Nanobody design against a Paenibacillus CBS domain-containing protein

The target was a CBS domain-containing protein from Paenibacillus, possibly one domain of it: MQIIEVMTRQVQTCQTSDPVEKAAKIMEQGNVGAVPIVDQAGRLTGIMTDRDIVLRGVAKNKDLRMTTCEELMTGEVKCCEPHTEIHEAANMLAQHQIRRLPVVDNQGRLVGICAIGDLAVRDIYINESGEALNQISKGSGTIQ

The starting nanobody, numbered sequentially rather than by an antibody scheme, was: EVQLVESGGGLVQAGGSLRLSCVASGITIEDHQLAWYRQPPGNERDWVATIVYDSTYYADSVKGRFTVSRDNAKNTLYLQMNSLEPEDTATYYCWDKDTRIWGQGTLVTVSS

All structures and verdicts here came from computed predictions, not from measurements.

The first round introduced Y57F+W95P. The binder's Tyr57, in CDR2, had rested against the target's Glu81, Pro82 and His83 and hydrogen-bonded to the backbone of Asn106, while Trp95, in CDR3, had lain against the target's helical residues Ile4 and Glu5. The predicted verdict for binding was severe impairment, and the starting design remained the current lead. No reliable pose emerged. Phenylalanine lacks tyrosine's hydroxyl, and proline both removes a broad ring and constrains the backbone, so either change could have been responsible.

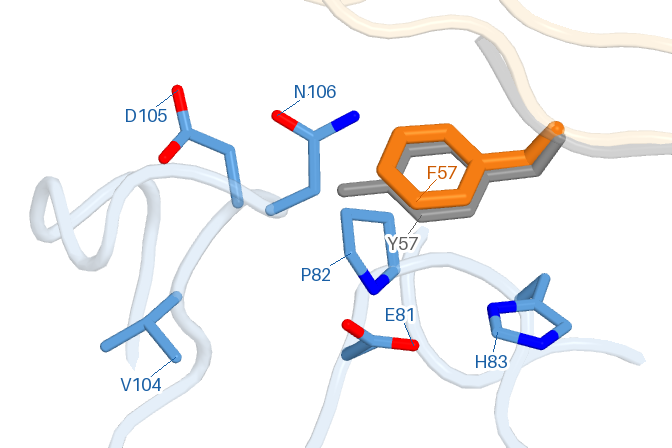
Y57F laid onto the earlier pose near the target's Glu81, Pro82, His83 and Asn106, with the old side chain gray, the new one orange and target residues blue. The close-ups each come from a single predicted structure, whose polar contacts are dashed; only those that persist from model to model count as bonds in the text.

Round two tried D54P in CDR2. The binder's Asp54 had formed a salt bridge with the target's Arg109 and a hydrogen bond with Gln107, while sitting near the like-charged Asp105. Modelled binding got worse, and the change was dropped. Pro54 made no consistent contact, and the nanobody took a different pose. Proline restricts backbone angles and has no amide hydrogen, so it may have disturbed the shape of the loop.

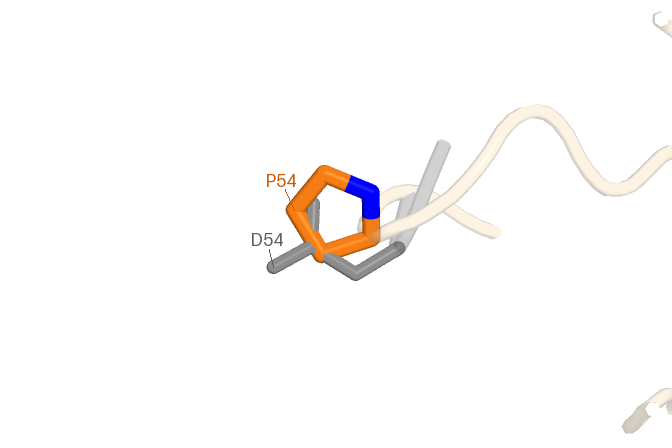
D54P, with the old binder laid onto the new pose and no target residue near enough to be drawn.

Round three made Y53R, replacing a CDR2 tyrosine that had lain against the target's Arg109 and Val111. With arginine in place, predicted binding fell, and the current lead stood. Arg53 put a positive charge beside the target's Arg109. The binder also lost the salt bridge from Asp54 to that arginine and the contacts from Ser55 to the target's Asp105. Repulsion, together with the loss of an aromatic face, probably unsettled this part of the loop.

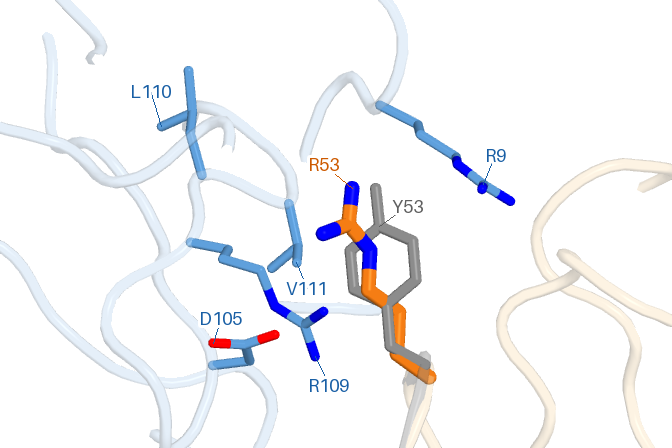
Y53R among the target's Arg9, Asp105, Arg109 and Val111.

Round four moved to CDR1 with Q33M. The binder's Gln33 had touched the target's Ile4 and Arg9 and hydrogen-bonded to the backbone of Val111. The computed verdict was an improvement, and this variant became the current lead. Met33 nestled against the target's Ile4, Met7, Arg9 and Val111. Elsewhere, the binder's Tyr53 gained a hydrogen bond to the target's Arg9, and Ser55 lost its hold on the target's Asp105. These largely hydrophobic surroundings seemed to suit a nonpolar side chain better than an amide, even at the cost of a hydrogen bond.

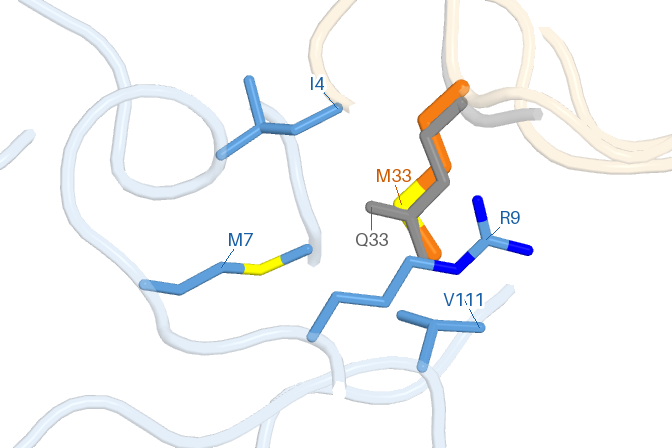
Q33M beside the target's Ile4, Met7, Arg9 and Val111.

Round five combined Y57W+R100K. The binder's Tyr57 had been lying across the target's Glu81, Pro82, His83 and Asn106, bonded to the backbone of the last, and Arg100 in CDR3 had been close to the target's similarly charged Arg122. Predicted binding got better, and both changes entered the current lead. Trp57 kept the tyrosine's neighbors, reached Asp105 as well, and hydrogen-bonded to Glu81 and Asn106. Lys100 had no lasting contact with the target. The larger ring may have bridged the two target loops more fully, or the gain may have come from easing repulsion at position 100. Neither change was tested alone.

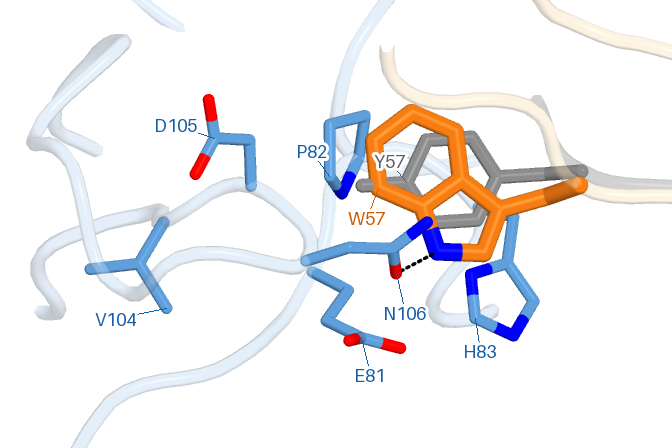
Y57W beside the target's Glu81, Pro82, His83, Asp105 and Asn106.

Round six paired V52T+W57R, both in CDR2. The binder's Val52 had sat against the target's Pro82 and Val111, and Trp57 had spanned the loops carrying Glu81 and Asn106. With this pair in place, expected binding fell sharply, and neither change was kept. The complex could not be modelled with confidence. Threonine brought a hydroxyl to a hydrophobic spot and arginine replaced a rigid ring with a flexible, charged chain, but their effects could not be separated.

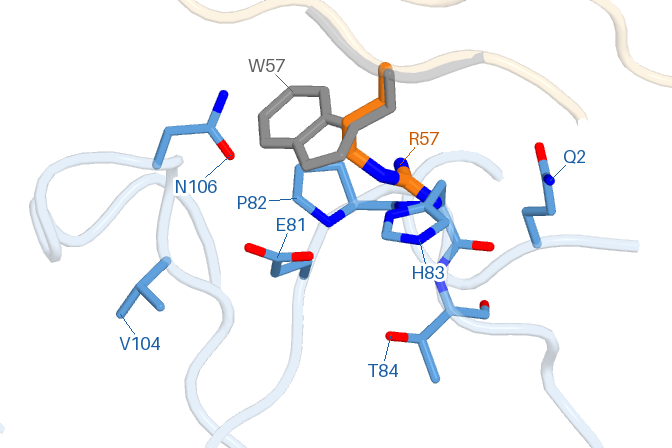
W57R laid onto the earlier pose, near the target's Glu81, Pro82, His83 and Asn106.

Round seven changed the same valine alone, with V52E, at the binder's contact with the target's Pro82 and Val111. The predicted verdict was impairment, so valine stayed. Glu52 formed a salt bridge with the target's Arg9 but came near the negative Asp105 and gave up the valine's hydrophobic contacts. The binder's Thr50, Ser55 and Lys97 gained hydrogen bonds, whereas Tyr37 lost its bond to the target's Glu5, and Tyr53 lost touch with Arg9 and Val111. The new polar interactions apparently did not repay the cost of putting a charge where nonpolar packing had been.

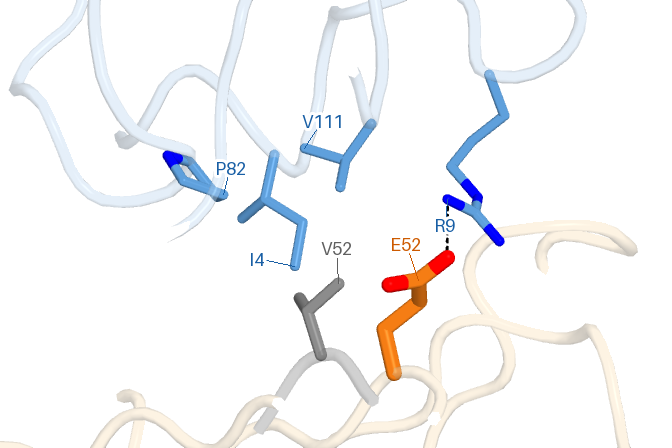
V52E among the target's Ile4, Arg9, Pro82 and Val111.

Round eight tested D54S, again replacing the binder aspartate that paired with the target's Arg109, bonded to Gln107 and lay near Asp105. Modelled binding stayed about where it was, and the current lead kept Asp54. Ser54 only grazed Gln107 and Arg109. The salt bridge therefore looked dispensable, perhaps because repulsion from Asp105 had offset it. This also suggested that proline's earlier cost had come from its backbone constraint more than from the missing charge.

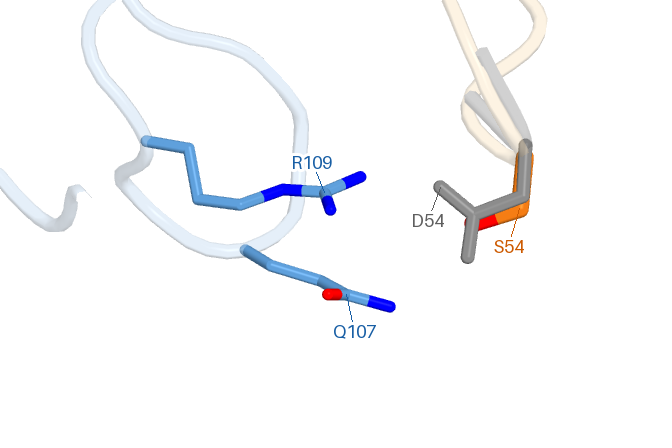
D54S near the target's Gln107 and Arg109.

Round nine made W57N on its own. The binder's Trp57 had covered the target's Glu81, Pro82, His83, Asp105 and Asn106, with hydrogen bonds to Glu81 and Asn106. With asparagine in place, predicted binding fell steeply, and the change was discarded. No trustworthy pose was found. Asparagine can form hydrogen bonds but offers little surface, so the broad aromatic ring was probably what this site needed. The result was also consistent with the setback in round six, where the ring had likewise been removed.

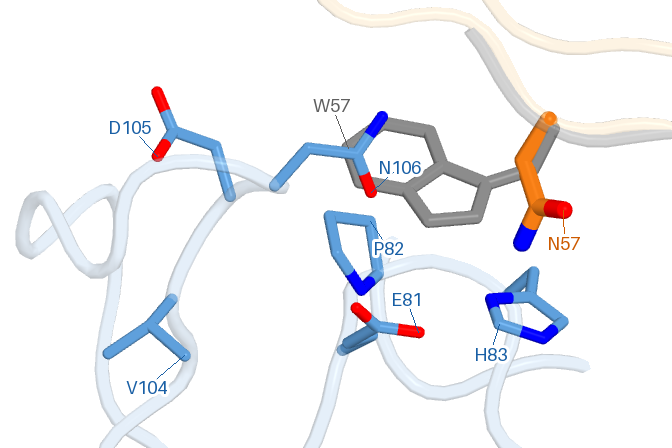
W57N laid onto the earlier pose, beside the target's Glu81, Pro82, His83, Asp105 and Asn106.

Round ten tried M33V, shortening the CDR1 side chain that had reached the target's Ile4, Met7, Arg9 and Val111. The computed verdict was essentially no change, and Met33 was retained. Of those partners, Val33 kept only Arg9. The binder's Ser55 regained contact with the target's Asp105, while Tyr53 lost its bond to Arg9 and Trp57 no longer lay against Glu81. The thinner contacts did not explain the level result, which suggested that nonpolar character mattered more here than methionine's reach.

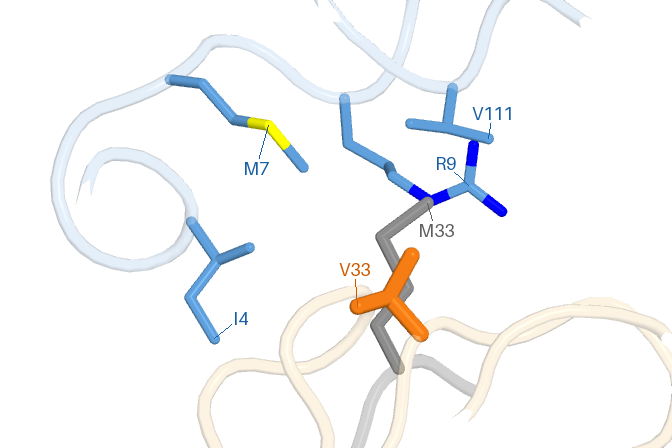
M33V beside the target's Ile4, Met7, Arg9 and Val111.

Round eleven introduced S55T+K97Y. In CDR2, the binder's Ser55 had touched the target's Asn106 and hydrogen-bonded to its backbone. In CDR3, Lys97 had lain along the target's Ile4 and Met7, bonding to the backbone of both. Predicted binding got much worse, and the current lead was unchanged. The variant had no dependable pose. Lysine's amino group suits the free carbonyls at the end of a helix in a way that a bulky tyrosine could hardly copy, but threonine's extra methyl might also have crowded Asn106, so the cause remained open.

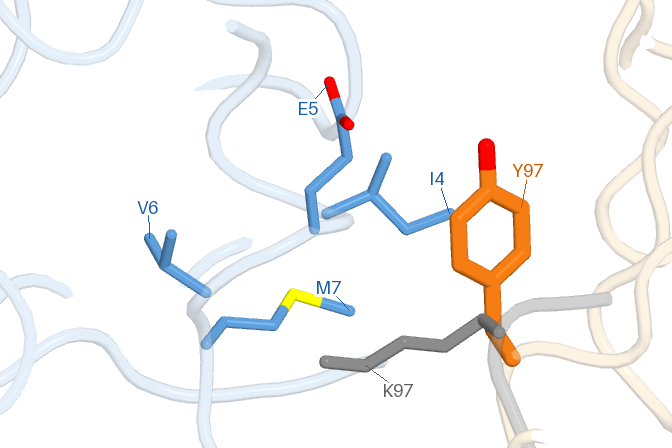
K97Y near the target's Ile4, Glu5, Val6 and Met7.

Round twelve made T50I in CDR2, where the binder's threonine had only brushed the target's Ile4. With isoleucine in place, predicted binding rose, and the variant became the current lead. Ile50 fitted against the target's Ile4, Pro82 and His83, while the binder's Met33 gave up its own contact with Ile4. Isoleucine keeps threonine's branched shape but is larger and wholly nonpolar, so it probably filled an underused space between the target's helix and the Pro82 loop.

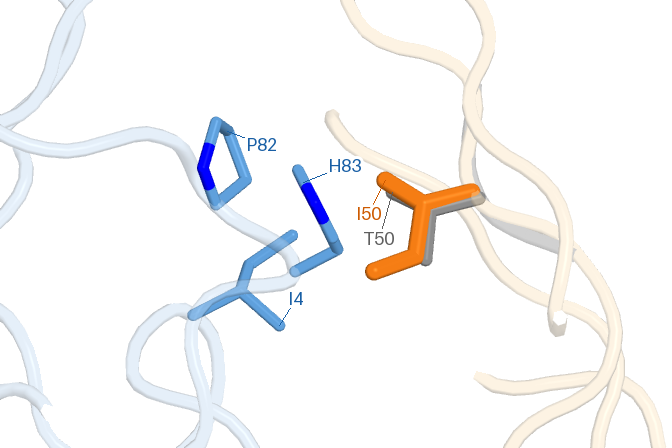
T50I among the target's Ile4, Pro82 and His83.

Round thirteen tested Y53W, at the binder tyrosine that rested on the target's Arg109 and Val111. The modelled verdict was no appreciable change, and tyrosine stayed. Trp53 preserved both contacts and extended to the target's Asp105. Set beside the arginine result, this suggested that the site preferred an uncharged aromatic face but had little use for a larger one.

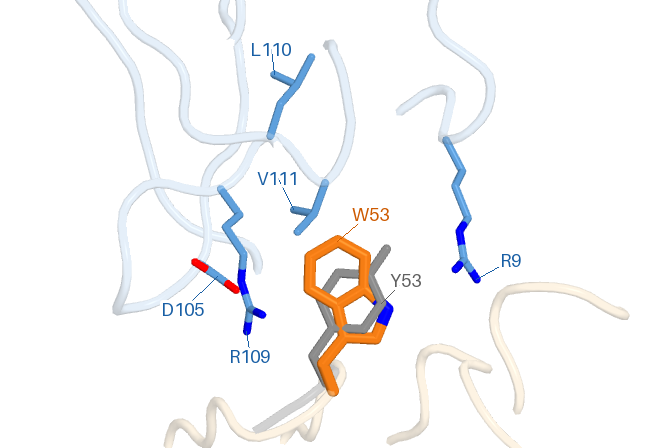
Y53W beside the target's Arg9, Asp105, Arg109 and Val111.

Round fourteen tried W95L in CDR3, where the binder's tryptophan had covered the target's Ile4 and Glu5. Expected binding got far worse, and the change was set aside. Leu95 scarcely reached Glu5 and no longer met Ile4, and the binder's Lys97 lost its hydrogen bond to the Ile4 backbone. Hydrophobicity alone was apparently insufficient: the wide ring probably both covered the helix and helped position Lys97. Losing it could also have accounted for round one, though Y57F was never tested separately.

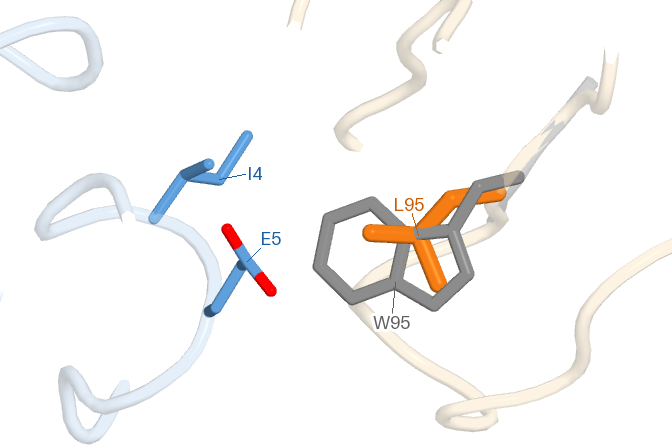
W95L next to the target's Ile4 and Glu5.

Round fifteen made D98N, removing the charge from a CDR3 aspartate that had lain against the target's Arg9 and formed a salt bridge with it. With asparagine in place, predicted binding stayed roughly level, and Asp98 was kept. Asn98 still touched Arg9, without the salt bridge. The binder's Lys97 gained a hydrogen bond to the backbone of the target's Glu5, while Asp31 lost its backbone bond to Arg9. The charge pair may have contributed little, or the new bond may have compensated.

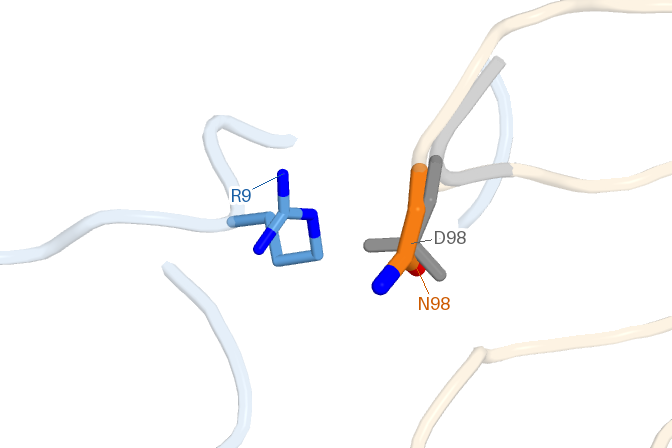
D98N next to the target's Arg9.

The best design overall was the one from round twelve, carrying Q33M+T50I+Y57W+R100K. It was predicted to bind far better than the start, with a confidently modelled interface. Its sequence was: EVQLVESGGGLVQAGGSLRLSCVASGITIEDHMLAWYRQPPGNERDWVAIIVYDSTWYADSVKGRFTVSRDNAKNTLYLQMNSLEPEDTATYYCWDKDTKIWGQGTLVTVSS

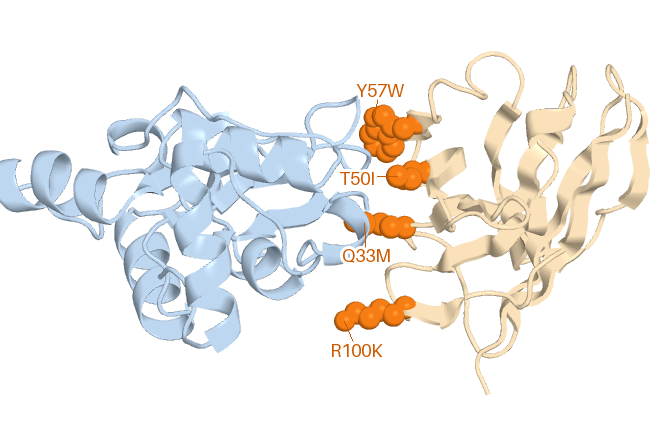
The whole final complex, with the target pale blue, the binder pale orange and the side chains that differ from the start as orange spheres.

The predictions favored a binder anchored by two large aromatic side chains, Trp57 across the target's Glu81 to His83 and Asp105 to Asn106 loops, and Trp95 on the target's Ile4 and Glu5. Between them, they favored nonpolar binder residues: isoleucine at 50 against Ile4, Pro82 and His83, valine at 52 against Val111, and methionine or valine at 33 beside Arg9. Tyrosine or tryptophan at binder position 53 suited the target's Arg109 and Val111. The binder's Ser55 and Lys97 supplied hydrogen bonds to the target backbone and looked worth keeping, although they were only changed together. Its framework residues Tyr37, on the target's Glu5, and Trp47, on Gln2 and His83, went untested.

The salt bridges from binder positions 54 and 98 each appeared optional, since a small neutral polar residue did about as well. What the predictions disfavored was proline at 54, a negative charge at 52, a positive charge at 53 and, most strongly, replacing the tryptophan at 57 or 95 with a smaller, nonaromatic side chain.